Changing a nanobody against thiosulfate sulfurtransferase PspE

The target is thiosulfate sulfurtransferase PspE from Acholeplasma, or possibly one domain of it. Its site spans helices and neighbouring loops, mixing hydrophobic side chains with polar and charged groups.

Target sequence: MFQKITTSELEKLMQLGNIKIIDVREKDEVDSGHIEGIIHIPLGELTSHLNKLKKNQVYYIICRTGNRSHIAAEILTELGYKVVNILGGMSCYNGELA

Starting nanobody: QVQLVESGGGLVQAGGTLKLSCAASGSNYRILRMAWYRQAPGKQRELVASILLGGYITYADSVKGRFTISKDNAENTLYLRMNSLKPEDTAVYYCKADVRRGNEVAEYWGQGTQVTVSS

Structure prediction before any mutation:
């Protein structure tokens, strides 16, 4: 089980300090616009890139609409990572883009 | 421990079809992801297609619309149906499984099966 927050809550957290965001969208989606400083791991490659992640760090998982990030959050939770899914994804995100 | 055995490779003319299989066997394992990779002579190994636990599928751009990945969960067998084969598809095809071991992931690779597409 993992926590879920809205994009509005994410935007407020981003203003308060450093948070770690994993973007699980495909490369072309990320290249078209993304949150600055994200860790990019396409969902289909998730289990091949776990060496980029730490068990004692909370990661906020985002995709376009929340569905792919939900799948990622399920896998990461099963493996003992601390994760939060972003409901609505980039489609509902109103913050700055890199 | 997980063992992966690929089969179904061979020589085929351009435009032809092949179906690759990868049988996974072993004890006390939970497969999180299975994938097909390929390596042509002098090239780096590249992802062809993958399927996650729960059924999420990804394809490389070069094979979209021509290749289909599927998995028989009852037999723990991964398939790759390859249609409209091109000489550029010539490579050794490898099966990979990412397997949960506690809170870690162990990677297992098959020995590979040769696919050769002649013009």

The binder initially meets a surface that includes target Leu43, Gly44, Thr47, Lys55, Glu78 and Leu79, using its three binding loops, CDR1 to CDR3. Numbering runs sequentially along each chain, without an antibody scheme. All structures and binding effects here are predicted by computation, and none has been measured. Each variant is made from, and compared with, the incumbent, the best binder so far.

1. Q: What do p.Leu32Phe, p.Arg100Leu and p.Asn103Ile do together? A: The modelled interaction gets much weaker. In the incumbent, Leu32 in CDR1 rests against target Thr47 and Leu79. In CDR3, Arg100 forms a salt bridge with target Glu78, and the Asn103 backbone hydrogen-bonds to target Lys55. The variant cannot be placed reliably, so lost charge and added bulk are only possible causes.

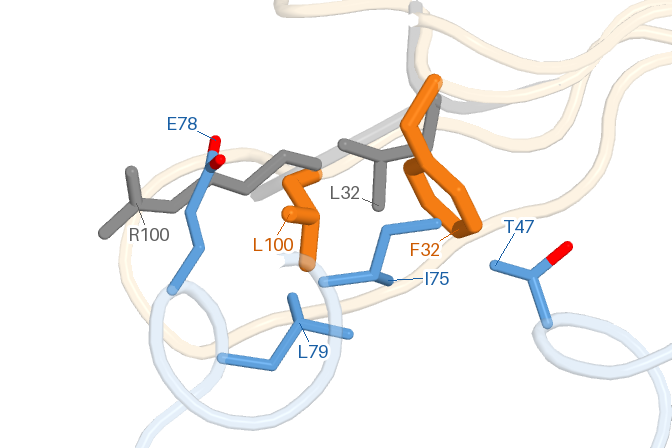
Binder p.Leu32Phe and p.Arg100Leu overlaid on the earlier pose, with old side chains gray, new ones orange, and target Thr47, Glu78 and Leu79 blue. Only one of the repeated predictions is pictured each time, with dashes for its possible hydrogen bonds; some don't hold up in repeat predictions, and the text doesn't count them.

2. Q: How does p.Leu32Val fare with p.Ser50Lys? A: This variant is expected to be a much weaker binder. Valine shortens a hydrophobic contact residue, while long, charged lysine replaces a CDR2 serine that hydrogen-bonds to the target's Gly44 backbone. Either could matter, and the new contacts are uncertain.

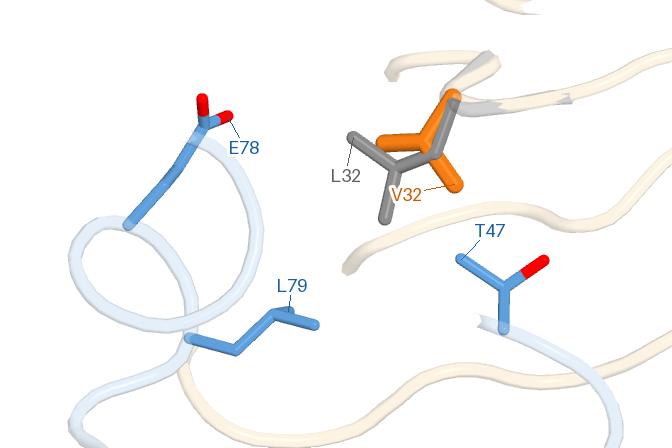
Binder p.Leu32Val overlaid on the earlier pose, near target Thr47, Glu78 and Leu79.

3. Q: What about p.Ser50Tyr alone? A: Modelled binding weakens sharply. No dependable arrangement emerges, but the space where serine meets target Gly44 may be too small for an aromatic ring.

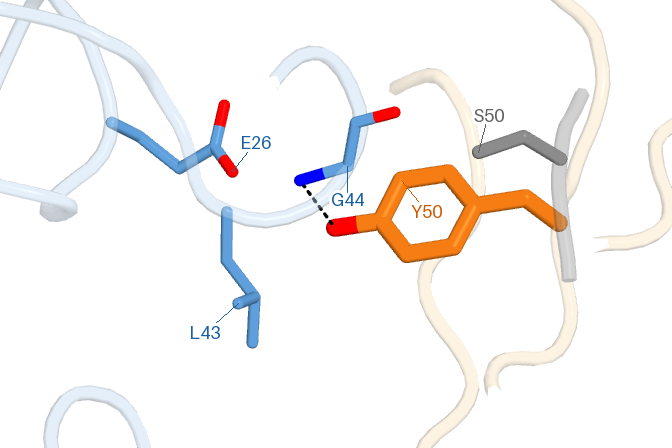
Binder p.Ser50Tyr beside target Glu26, Leu43 and Gly44.

4. Q: What follows from p.Arg33Met and p.Arg100Thr? A: A far weaker binder is expected. Arg33 in CDR1 hydrogen-bonds to the target's Gly44 backbone and Ser48. Methionine cannot donate those bonds, nor can Thr100 form a salt bridge with target Glu78. The variant's position is unresolved, and the two effects cannot be separated.

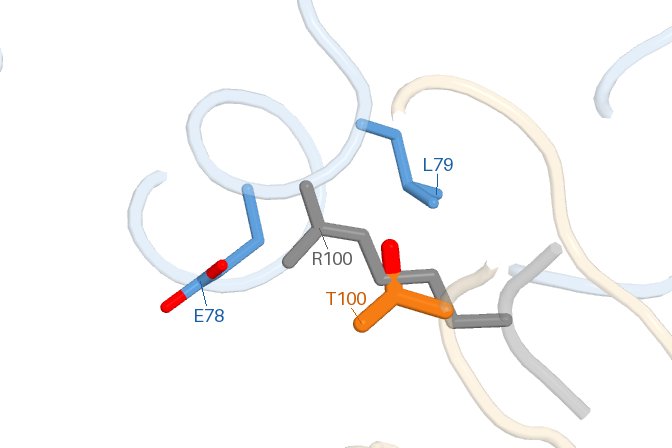
Binder p.Arg100Thr beside target Glu78 and Leu79.

5. Q: How does p.Asp98Ser compare? A: The modelled interaction becomes much weaker. Asp98 in CDR3 lies against target Thr47 and hydrogen-bonds to it. Serine's contacts cannot be established, but it may lack the reach or charge needed here.

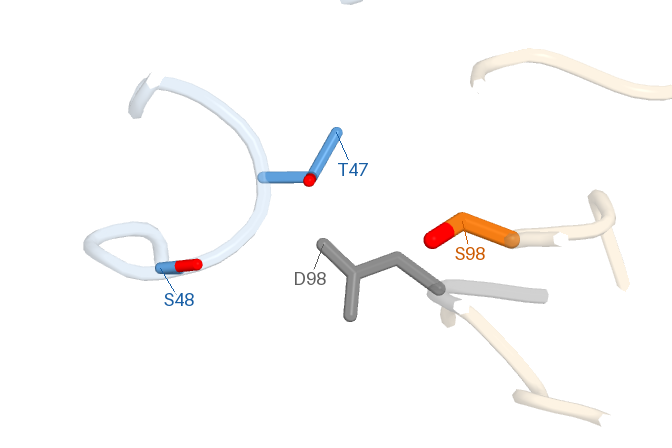
Binder p.Asp98Ser near target Thr47 and Ser48.

6. Q: What happens with p.Arg30Ile and p.Asn103Asp? A: The pair is expected to bind much more weakly. Arg30 in CDR1 forms a salt bridge with target Glu78, which isoleucine cannot do, and Asp103 adds negative charge near that glutamate. Poorer charge matching is plausible, though there is no trustworthy structure to check.

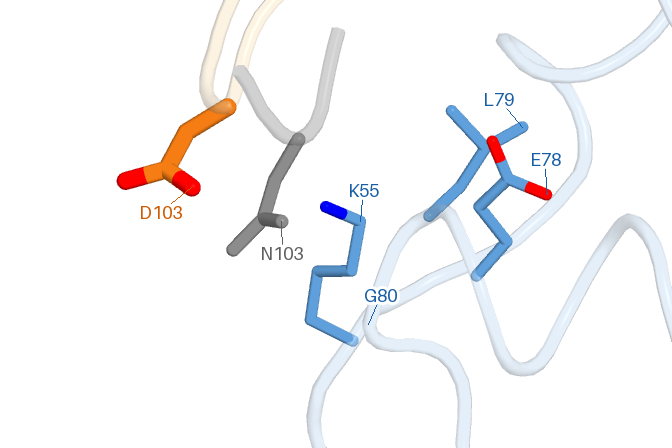
Binder p.Asn103Asp overlaid on the earlier pose, near target Lys55, Glu78 and Leu79.

7. Q: What does p.Leu52Phe do? A: It greatly weakens the modelled interaction. Leu52 in CDR2 nestles against target Leu43. Phenylalanine is also hydrophobic, so its larger, rigid shape is the suspected problem, although its placement remains uncertain.

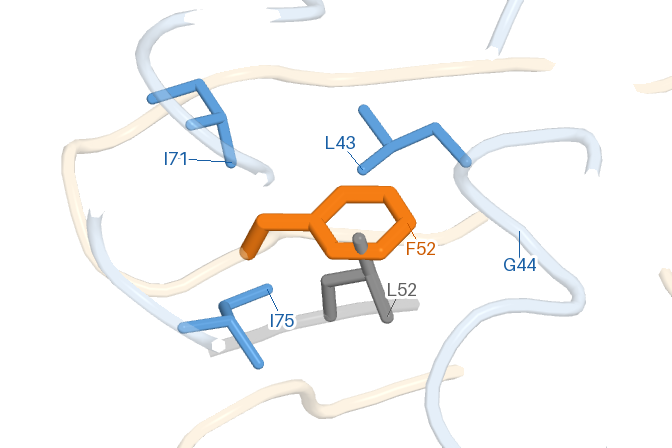
Binder p.Leu52Phe among target Leu43, Gly44, Ile71 and Ile75.

8. Q: How do p.Leu52Met, p.Arg100His and p.Asn103Val fare? A: Predicted binding is far weaker. Leu52 touches target Leu43, while Arg100 and Asn103 both touch target Leu79. Histidine, usually neutral, probably gives up the salt bridge to target Glu78, but with three changes and no reliable complex, the cause stays open.

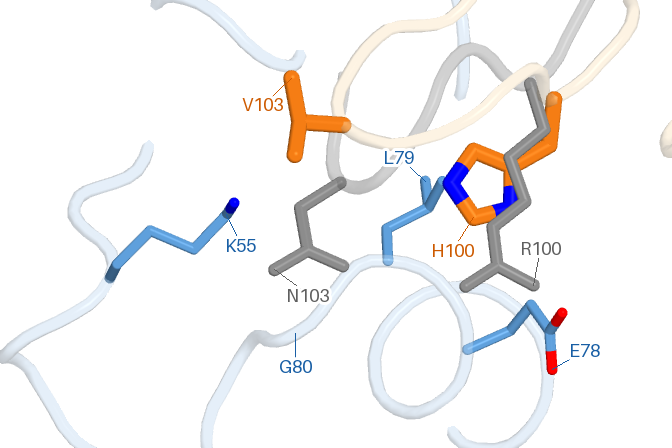
Binder p.Arg100His and p.Asn103Val near target Lys55, Glu78 and Leu79.

9. Q: What comes of p.Arg33His with p.Asn103Leu? A: The modelled interaction is about the same, and the incumbent stays. His33 keeps the hydrogen bond to target Gly44 but loses target Ser48. Leu103 retains the backbone bond to target Lys55 and contact with target Leu79. Elsewhere, Leu52 gains target Ile75, while Ser50 and Arg100 lose their bonds to the target backbone. Gains and losses may cancel.

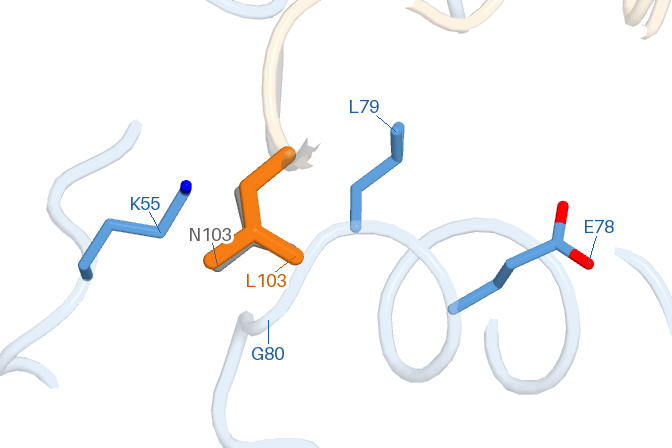
Binder p.Asn103Leu near target Lys55, Glu78 and Leu79.

10. Q: What about p.Leu52Phe, p.Asp98Asn and p.Asn103Trp? A: This combination is expected to be a much weaker binder. Asn98 removes the charge facing target Thr47, and Trp103 adds bulk where asparagine meets target Leu79. The resulting contacts are unknown, but variant 7 suggests Phe52 alone could explain the decline.

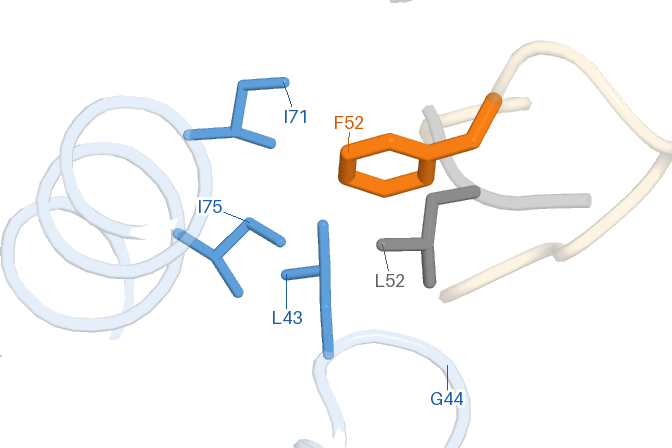
Binder p.Leu52Phe beside target Leu43, Gly44, Ile71 and Ile75.

11. Q: What follows from p.Arg33Lys and p.Val105Leu? A: The modelled interaction gets stronger, and both changes enter the incumbent. Lys33 keeps the bond to target Gly44 but not to target Ser48. In CDR3, Val105 touches target Leu50 and Leu79, whereas Leu105 touches target Thr47 and Leu50. Leu32 shifts from target Thr47 to Glu78, and Leu52 gains target Ile75, while Ser50 and Lys96 lose hydrogen bonds to the target. Improved packing may outweigh the lost bonds, though neither change can be credited alone.

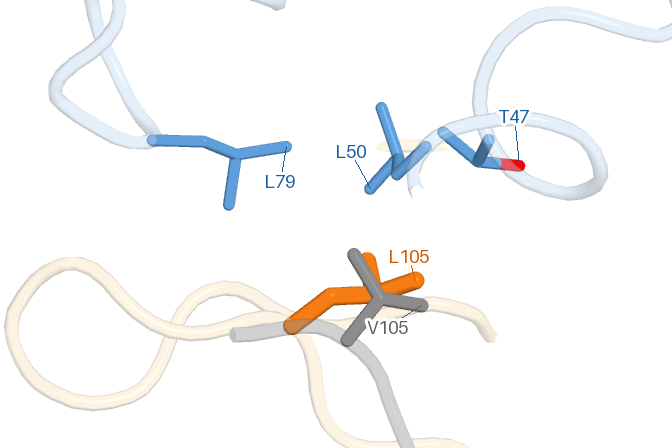
Binder p.Val105Leu among target Thr47, Leu50 and Leu79.

12. Q: What does p.Arg30Lys do? A: The variant is expected to be a stronger binder and becomes the incumbent. Like arginine, lysine lies against target Glu78 and forms a salt bridge with it. The contacts do not explain the gain.

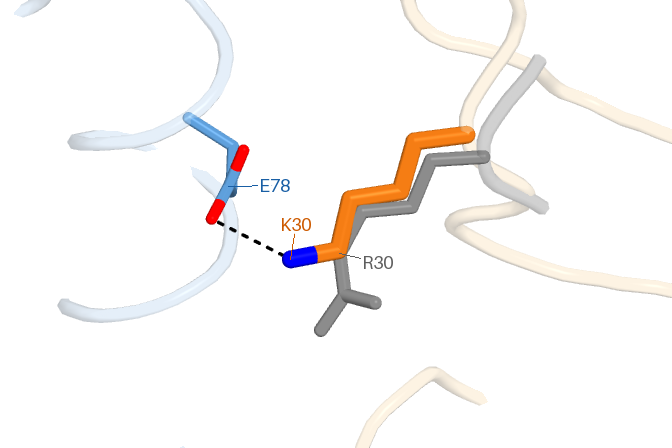
Binder p.Arg30Lys beside target Glu78.

13. Q: How do p.Tyr29Phe, p.Gly102Asp and p.Asn103Tyr fare? A: Modelled binding strengthens, and all three are carried forward. In the incumbent, Asn103 makes only its backbone bond to target Lys55. Tyr103 preserves this and adds packing against target Glu78 and Leu79. Position 29 has no steady contact before or after, and Asp102 has none where glycine grazed target Glu78. The broad Tyr103 ring plausibly helps, but its effect is not isolated.

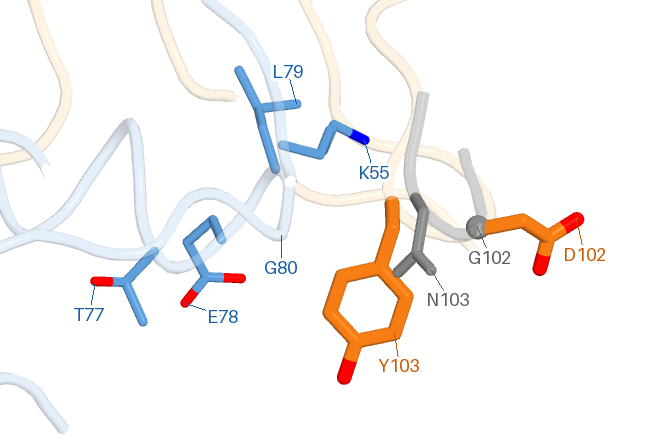
Binder p.Asn103Tyr and p.Gly102Asp near target Lys55, Glu78 and Leu79.

14. Q: How does p.Lys33Thr compare? A: A much weaker binder is expected. Lysine's hydrogen bond to the target's Gly44 backbone disappears, and threonine only brushes target Thr47 and Ile75. It is probably too short to reach that backbone. Tyr56 gains contact with target Ile71, and Leu105 with target Leu79, without making up the loss.

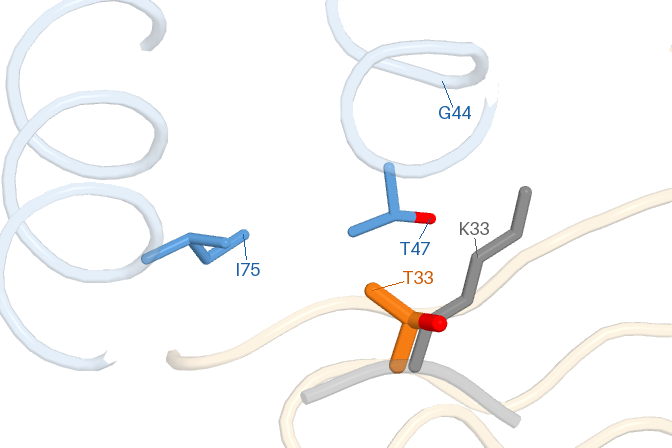
Binder p.Lys33Thr near target Gly44, Thr47 and Ile75.

15. Q: What happens with p.Leu52Met, p.Tyr56Ala and p.Asp98Tyr? A: The modelled interaction gets far weaker. Leu52 and Tyr56 in CDR2 together cover target Leu43, Arg68 and Ile75, while Asp98 bonds to target Thr47. Removing one ring may leave a gap and adding another may crowd the interface, but no convincing arrangement emerges.

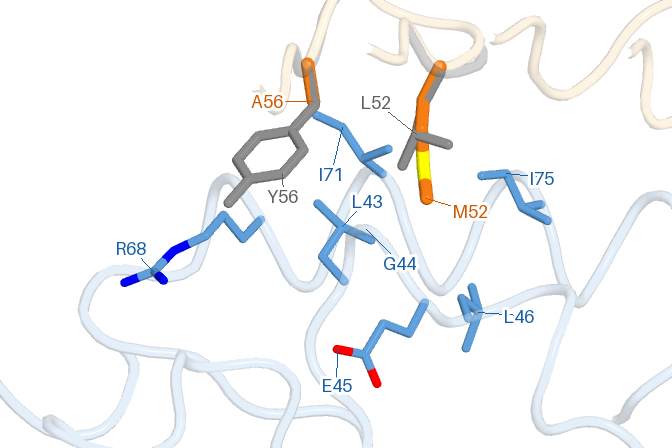
Binder p.Leu52Met and p.Tyr56Ala overlaid on the earlier pose, near target Leu43, Arg68, Ile71 and Ile75.

16. Q: What comes of p.Lys30Arg, p.Tyr103Gly and p.Glu104Val? A: This variant is expected to be a weaker binder. Gly103 gives up tyrosine's packing and only skims target Lys55 and Leu79. Val104 loses glutamate's salt bridge to target Lys55. Arg30 keeps its contacts with target Glu78 but reverses variant 12. All three may contribute, despite Arg100 regaining a bond to the target's Glu78 backbone.

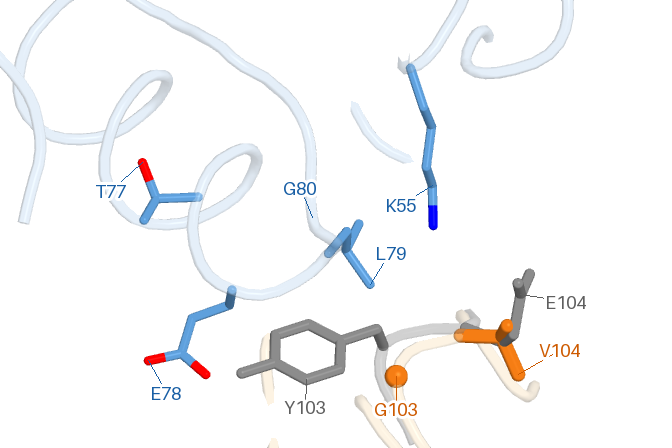
Binder p.Tyr103Gly and p.Glu104Val near target Lys55, Glu78 and Leu79.

17. Q: What do p.Leu52Ala and p.Asp98Phe do together? A: They greatly weaken the modelled interaction. Alanine offers little to replace leucine's contact with target Leu43 and Ile75, and phenylalanine cannot reproduce aspartate's hydrogen bond to target Thr47. Both explanations are tentative because the variant cannot be positioned reliably.

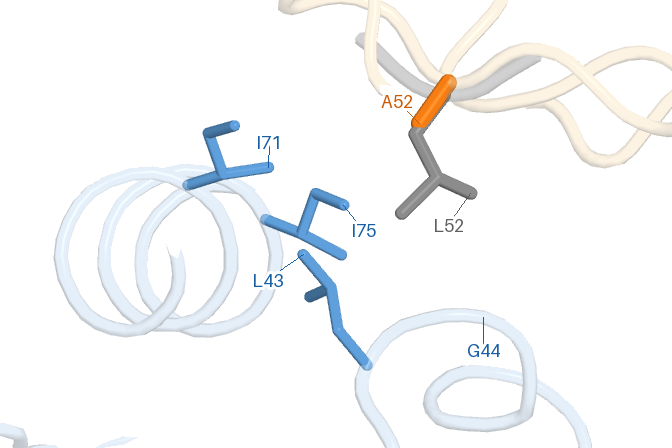
Binder p.Leu52Ala overlaid on the earlier pose, near target Leu43, Ile71 and Ile75.

The best design is variant 13, which is expected to be a much stronger binder than the starting nanobody and has a confidently predicted interface. It carries p.Tyr29Phe, p.Arg30Lys, p.Arg33Lys, p.Gly102Asp, p.Asn103Tyr and p.Val105Leu.

Final sequence: QVQLVESGGGLVQAGGTLKLSCAASGSNFKILKMAWYRQAPGKQRELVASILLGGYITYADSVKGRFTISKDNAENTLYLRMNSLKPEDTAVYYCKADVRRDYELAEYWGQGTQVTVSS

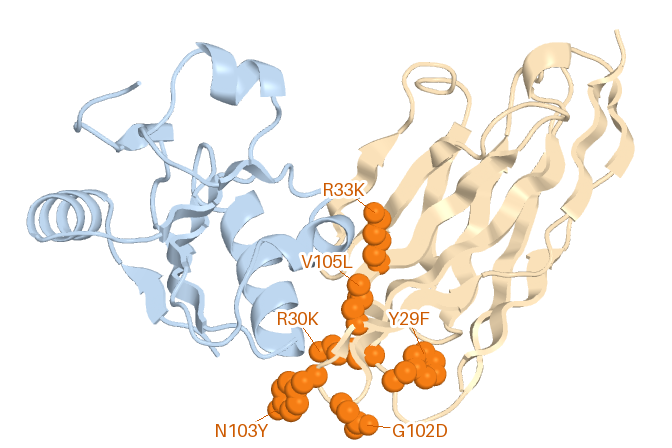
The final complex, with the target pale blue, the binder pale orange, and side chains that differ from the start as orange spheres.

For this target, the predictions favor matched charges: binder Lys30 and Arg100 beside target Glu78, and binder Glu104 beside target Lys55. They also favor Asp98 against target Thr47, and a hydrogen-bond donor at binder position 33 that reaches the target's Gly44 backbone, as lysine, arginine and histidine do.

Around these polar contacts, the favored binder uses leucines and tyrosines for packing. Leu32 and Tyr103 cover target Glu78 and Leu79, and Leu105 meets target Thr47 and Leu50. Leu52, Tyr56 and the untested Leu53 together cover target Leu43, Arg68, Glu74 and Ile75.

The clearest substitutions to avoid in the binder, each predicted to weaken binding greatly on its own, are tyrosine at 50, phenylalanine at 52, threonine at 33 and serine at 98. Removing the charges at 30, 100 or 104, or the rings at 56 or 103, also looks unfavorable, though that evidence comes only from combined changes.